Q: What chemical problem does this site on a bacterial MORN repeat-containing protein pose for an antibody Fv?

A: It is made of loops that mix greasy and aromatic side chains with acidic ones, so a binder must cover nonpolar surface while accommodating nearby charges. Nothing here is measured: structures are computed, and each effect is judged by how a predictive model scores the interface.

Q: The target sequence is: MDWLWTWSGTYFGYREGDNLWTYDGRHVGRFTGTDVFACDGAYLGELIGDNRLITDRAKLGWRQDGFTPFETRIVYACCADYIGYEMDAGYEDFPAPKALTAKHNRERAARRYRTREQADAAVF

The starting Fv is: VH: EVQLQQSGTVLARPGASVKMSCKASGYTSSYSRIHWVKQRPGQGLEWIGTIPLSGDSISYNQKFKGKAKLTAVTSASTAYMEVSSLTNEDSAVYYCTRMLIKGGELKDYWGQGTSVTVSS VL: DVLMTQTPLSLPVSLGDQASISCRSSQSLLDSDNETALEWYLQKPGQSPKLLIYKASTRASGVPDRFSGSGSGTDFTLKISRVEAEDLGVYYCFQHGYWWTFGGGTKLEIK

Modelled complex:
């Protein structure tokens, strides 16, 4: 279990095998190499070094096959926020866990789900 | 160059609230995190909490939950702290600070401090 | 909860003396990047704190080489090889390996 932070230093959660989990136990992504894809197959971002997640804006249109998330796990409140890195041109921060929660809930509540391929890639 | 400009000195009565500001200028983004630090006269530094300018990932020192409230206005690059139910123990200088890693170096930026005096 | 214990609380010196300030954490400050999450700050009267040392031993830009930091794990030391008048003030150690905690401070002052 490898703990992960966003580029700006927000504690995100952890990597277990090829699976990305939020600190509050939601299965939100899968790794292909260092790249991370959401359950609808949309690129979320990538791992830099051992433990920092960032989003490369050039890859925002990248997609893979989706997956069905695993059941929600328990909360792992292991870790505090870190000092962030300066954001380089062409990059943006990886979505915070709270942002993914809000997006997930909003999409469910609206009942007008579309596949990620049909949705604007700038939704985070 | 990044600079943090804090709001001016406050004189307040017990039981009131005070809201102070920390405006970031120079290179800033919604990802920039502002930390707040308290220093009572003649005493040490205490971390209060941290907020990104996006306002969406607030963390507090447990000691200050319910006493301090952090907010931010992203378009103004400004973080705010409100200290409520003021007592003499809240008389302090309050600093905002931004720390980041740039090119492997730790860079620190501090505001000039906001002095709050609570008196009857 | 990481406790930071800083000693001494007051350190009277003569100009030109060596000064040594100790900081102990209640748990290891090695973060998941294998870096030591420990800094030293100097606060002069009426001023904001200023960074001296980060990663336990690396001097910040513009800090004179008479300042040196050492230590690992839980025990850390700041040394000033030859104290000058502009070095007077309060020194704080600071950890950010698990949340954010300042030490209690060490006042460096003239005998």

How do they meet?

A: The third loops of VH and VL gather around the target's Asp81 to Glu86 stretch, flanked by the other binder loops. Numbering is sequential along each chain, and residues without a VH or VL label are the target's. The baseline is the best design so far.

Q: What does VH I101S/L106V do?

A: It scores far below the baseline. VH Ile101 originally packs against Ile83 and Tyr85 and forms backbone hydrogen bonds with Gly84 and Glu86, while VH Leu106 also meets Ile83. The mutant has no reliable pose. Shrinking both side chains probably strips away nonpolar cover, though their effects cannot be separated here.

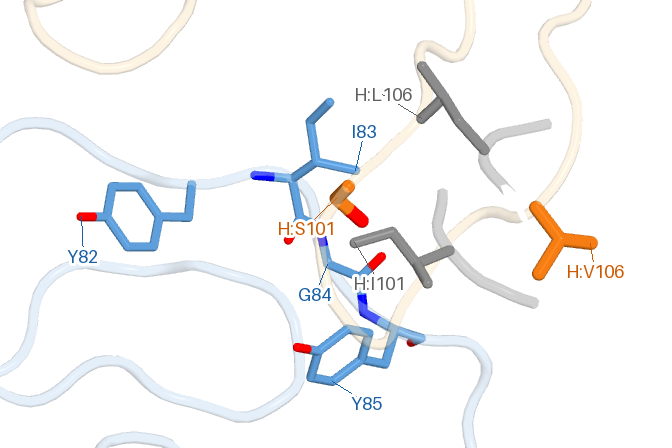
VH I101S/L106V is overlaid on the earlier pose beside Tyr82 to Tyr85, with old side chains gray, new ones orange and target residues blue. Dashes in these pictures mark polar contacts in a single prediction; only those that persist from model to model count as bonds in the text.

Q: And VH R33G/VH L106F/VL H96L?

A: This mutant also falls far below the baseline, with its placement uncertain. Glycine cannot supply VH Arg33's salt bridge to Asp81 or its hydrogen bond to Thr10. That is a plausible cause, but the other two substitutions both alter residues lying against Ile83.

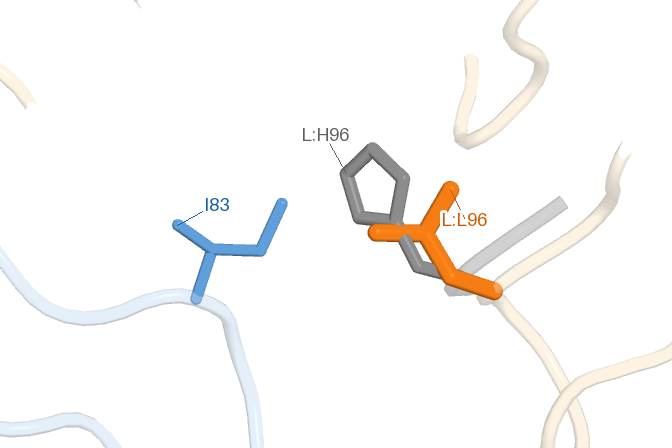
VL H96L is overlaid on the earlier pose near Ile83.

Q: How does VH S59Q/I101A fare?

A: It scores far below the baseline, and no dependable pose emerges. VH Ser59 hydrogen-bonds to Asp81, where the longer glutamine may not fit, and alanine lacks VH Ile101's reach toward Ile83 and Tyr85. Either could be responsible.

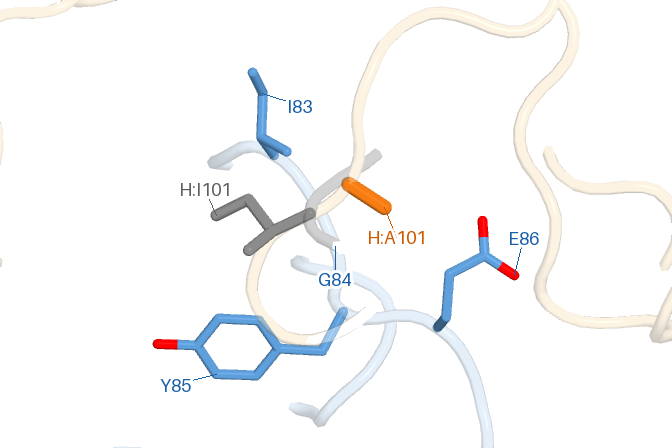
VH I101A is shown with Ile83, Gly84, Tyr85 and Glu86.

Q: What about VL D31E/Y98R?

A: It comes out about level with the baseline and is not kept. VL Glu31 retains the aspartate's packing on Tyr82 and adds a hydrogen bond. VL Arg98 bonds to the backbone of Cys78, which the tyrosine only grazed, and VH Ser57 bonds to Thr10. However, VL Ser32 loses its contact with Trp5 and its bonds to Asn51 and the Tyr82 backbone, so gains and losses may cancel.

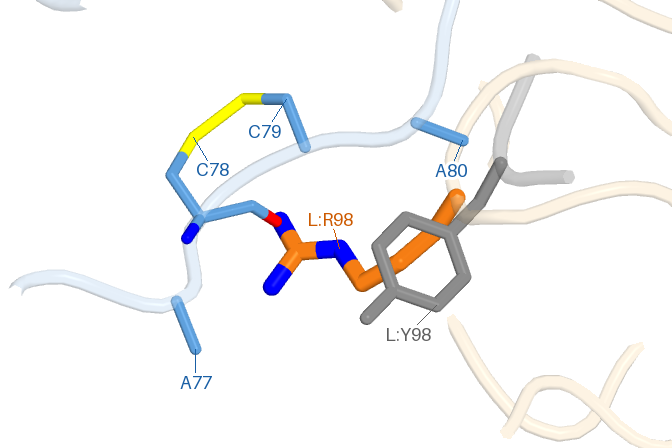
VL Y98R is shown beside Ala77, Cys78, Cys79 and Ala80.

Q: What happens with VH L106F alone?

A: It scores above the baseline and is carried forward. Like the leucine, VH Phe106 rests against Ile83, and its broader ring may cover that side chain more fully. Elsewhere, VL Tyr98 now packs against Ala80 and VL Trp99 against Asp81. Evidently this substitution was not enough by itself to explain the earlier triple mutant's drop.

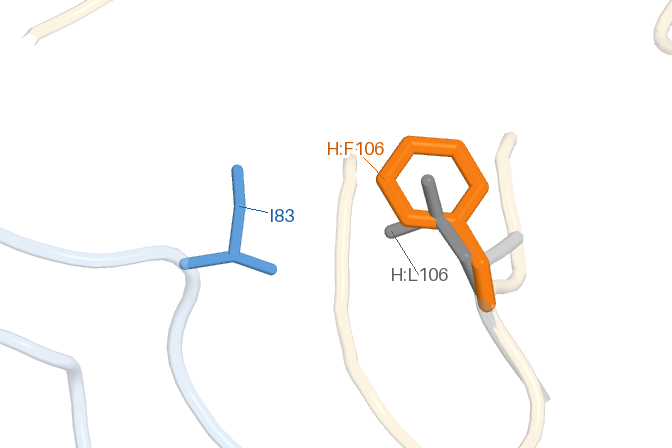
VH L106F is shown next to Ile83.

Q: And VH I101E/VL W100M?

A: The score is far below the baseline, with no trustworthy pose. Glutamate puts a negative charge where VH Ile101 meets nonpolar side chains, close to the acidic Glu86. Methionine removes the VL Trp100 ring that spans Asp81, Tyr82 and Ile83. Both could disturb the same patch.

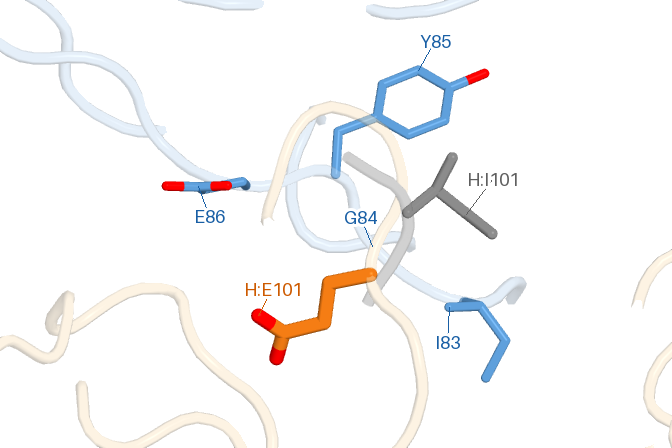
VH I101E is overlaid on the earlier pose beside Ile83 to Glu86.

Q: How about VL D33N/W100F?

A: This pair scores above the baseline and is adopted. VL Phe100 keeps the tryptophan's contacts with Asp81, Tyr82 and Ile83 using a smaller ring. VL Asp33 only brushed Asn51 and Tyr85, and the asparagine brushes Asp50 instead. A better ring fit or less charge repulsion might help, but the contacts do not settle it.

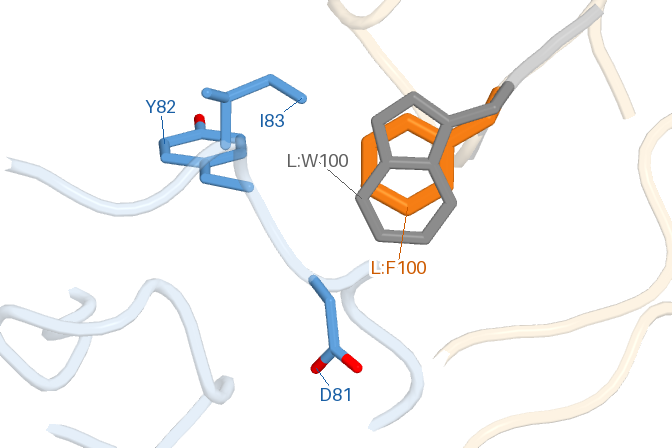
VL W100F is shown with Asp81, Tyr82 and Ile83.

Q: What does VH Y31R do?

A: It lands below the baseline. VH Tyr31 lies against Met87, Glu92 and Asp93, whereas arginine just grazes Met87 and forms no salt bridge with either acid. The long, charged side chain seems to give up packing without finding a partner.

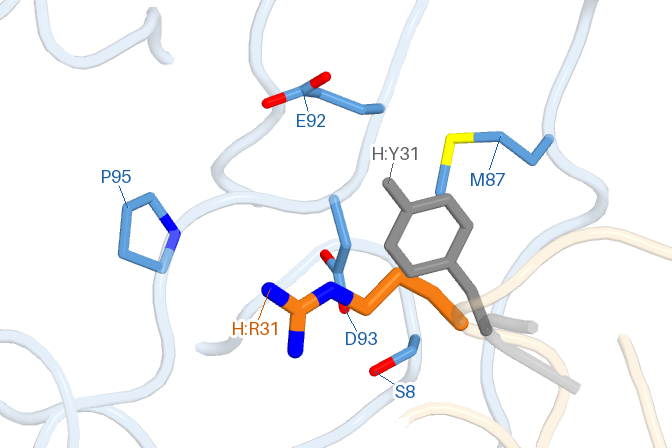
VH Y31R is shown among Ser8, Met87, Glu92, Asp93 and Pro95.

Q: And VL D31L/N33D?

A: It scores about the same, so the baseline stands. VL Leu31 packs against Tyr82, where the aspartate had no lasting contact in this baseline, and VL Tyr98 gains Cys79. The restored VL Asp33 only skims Asp50, Asn51 and Tyr85. Either both substitutions matter little or they offset each other.

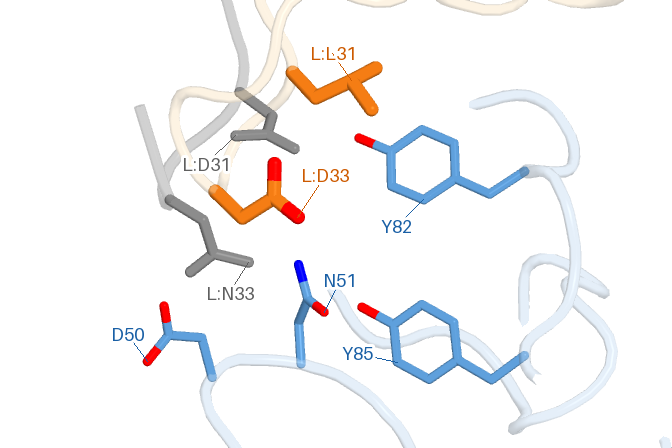
VL D31L/N33D is shown near Asp50, Asn51, Tyr82 and Tyr85.

Q: What about VH I101S alone?

A: It scores far below the baseline and loses any reliable pose, so this substitution is sufficient for a large drop. Serine could in principle make the same backbone bonds to Gly84 and Glu86. Isoleucine's packing against Ile83 and Tyr85 therefore probably holds that pairing in place, which also fits the alanine and glutamate mutants.

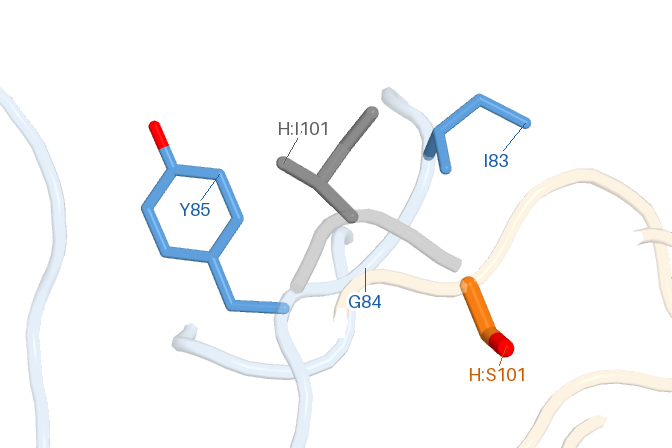
VH I101S is overlaid on the earlier pose beside Ile83, Gly84 and Tyr85.

Q: How does VH Y31S/L100I compare?

A: It is roughly even with the baseline and is set aside. VH Ile100 meets Glu86 as the leucine did, while VH Ser31 keeps only Asp93 of the tyrosine's partners. VL Ser32 regains Trp5 and the Tyr82 backbone bond, and VL Asn33 bonds to Asn51, perhaps compensating. The ring at VH 31 thus looks replaceable, suggesting that arginine's own shape or charge contributed earlier.

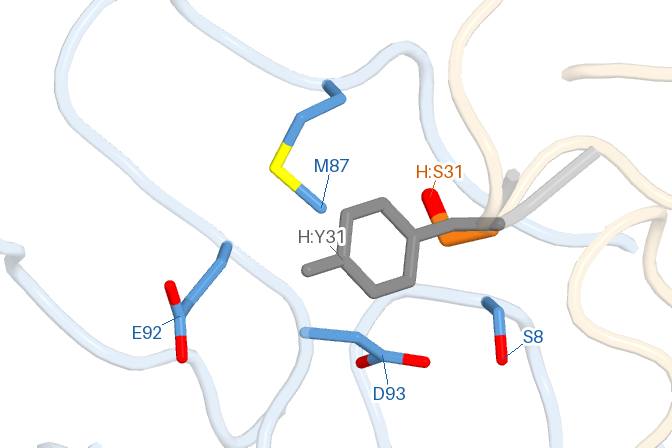
VH Y31S is shown with Ser8, Met87, Glu92 and Asp93.

Q: And VH L100Y/VL W99P/VL F100S?

A: That mutant sits far below the baseline, without a convincing pose. It puts a bulkier residue against Glu86, swaps the ring on Ala80 and Asp81 for a backbone-restricting proline, and removes the ring covering Asp81 to Ile83. Any of these could contribute.

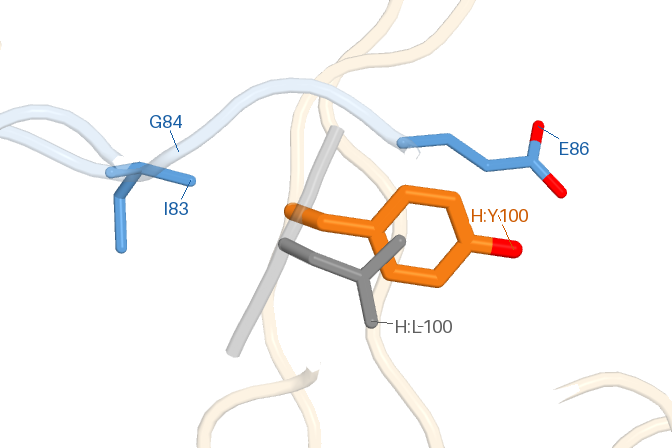
VH L100Y is shown near Ile83, Gly84 and Glu86.

Q: What about VL A60Y/G97Q/F100Y?

A: It scores below the baseline. VL 60 makes no steady target contact with either residue, and VL 97 only grazes Tyr82 with either. VL Tyr100 keeps Ile83 and hydrogen-bonds to the Tyr82 backbone, but loses the phenylalanine's packing on Asp81 and Tyr82. The hydroxyl may displace the ring, although indirect effects of the other substitutions remain possible.

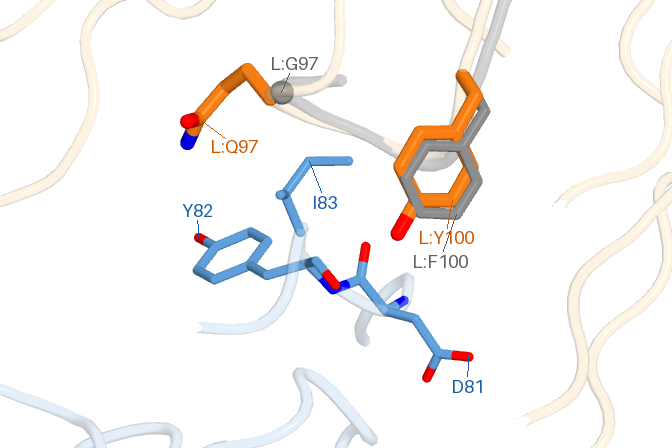
VL G97Q/F100Y is shown with Asp81, Tyr82 and Ile83.

Q: And VH P52L/VL D31L/VL W99G?

A: It scores above the baseline and takes its place. VH Leu52 reaches Ser8, where proline had no steady contact. VH Arg33 adds a hydrogen bond to the Ser8 backbone, and VH Ser57 one to Thr10. VL Leu31 now skims Tyr82, VL Gly99 gives up most of the tryptophan's contact with Ala80 and Asp81, and VL Tyr98 leaves Ala80. A closer fit along Ser8 to Thr10 may outweigh those losses, but no single substitution can be credited.

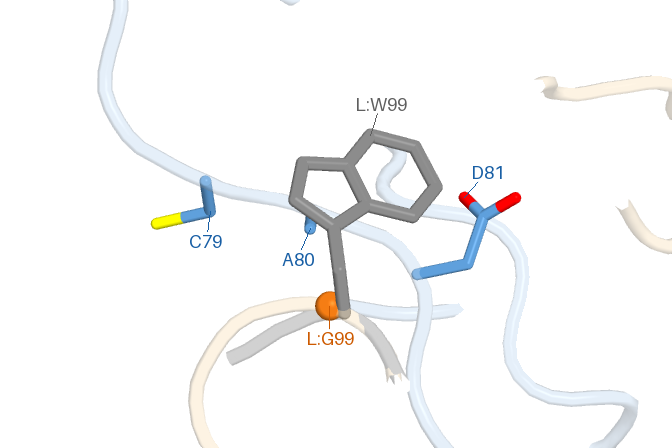
VL W99G is shown beside Cys79, Ala80 and Asp81.

Q: Which design is best overall?

A: The one carrying VH P52L/L106F and VL D31L/D33N/W99G/W100F, which scores far above the start and has a confidently predicted interface: VH: EVQLQQSGTVLARPGASVKMSCKASGYTSSYSRIHWVKQRPGQGLEWIGTILLSGDSISYNQKFKGKAKLTAVTSASTAYMEVSSLTNEDSAVYYCTRMLIKGGEFKDYWGQGTSVTVSS VL: DVLMTQTPLSLPVSLGDQASISCRSSQSLLLSNNETALEWYLQKPGQSPKLLIYKASTRASGVPDRFSGSGSGTDFTLKISRVEAEDLGVYYCFQHGYGFTFGGGTKLEIK

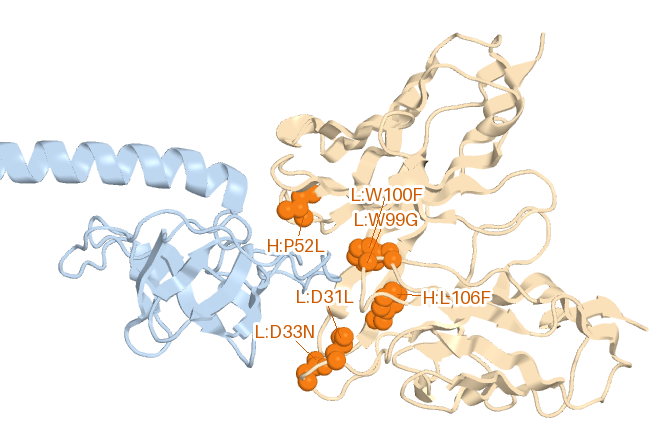
The final complex is shown with the target pale blue, the binder pale orange and side chains that differ from the start as orange spheres.

Q: What does this target want from a binder?

A: The predictions favor nonpolar cover around Ile83: isoleucine at VH 101, with its backbone paired to Gly84 and Glu86, and phenylalanine at VH 106 and probably VL 100, supported by VH Met99 and VL His96. Around that core, the best model keeps VH Arg33 and VH Ser59 on Asp81, VH Lys102 salt-bridged to Glu86, and VH Leu52 and VH Ser57 against Ser8 and Thr10, though none of these is tested alone. VL 31, VL 33 and VL 99 appear more forgiving.

The predictions argue against serine at VH 101 and arginine at VH 31. From combined substitutions only, they also caution against other small or charged residues at VH 101, removing VH Arg33, and losing the ring at VL 100 or adding a hydroxyl to it.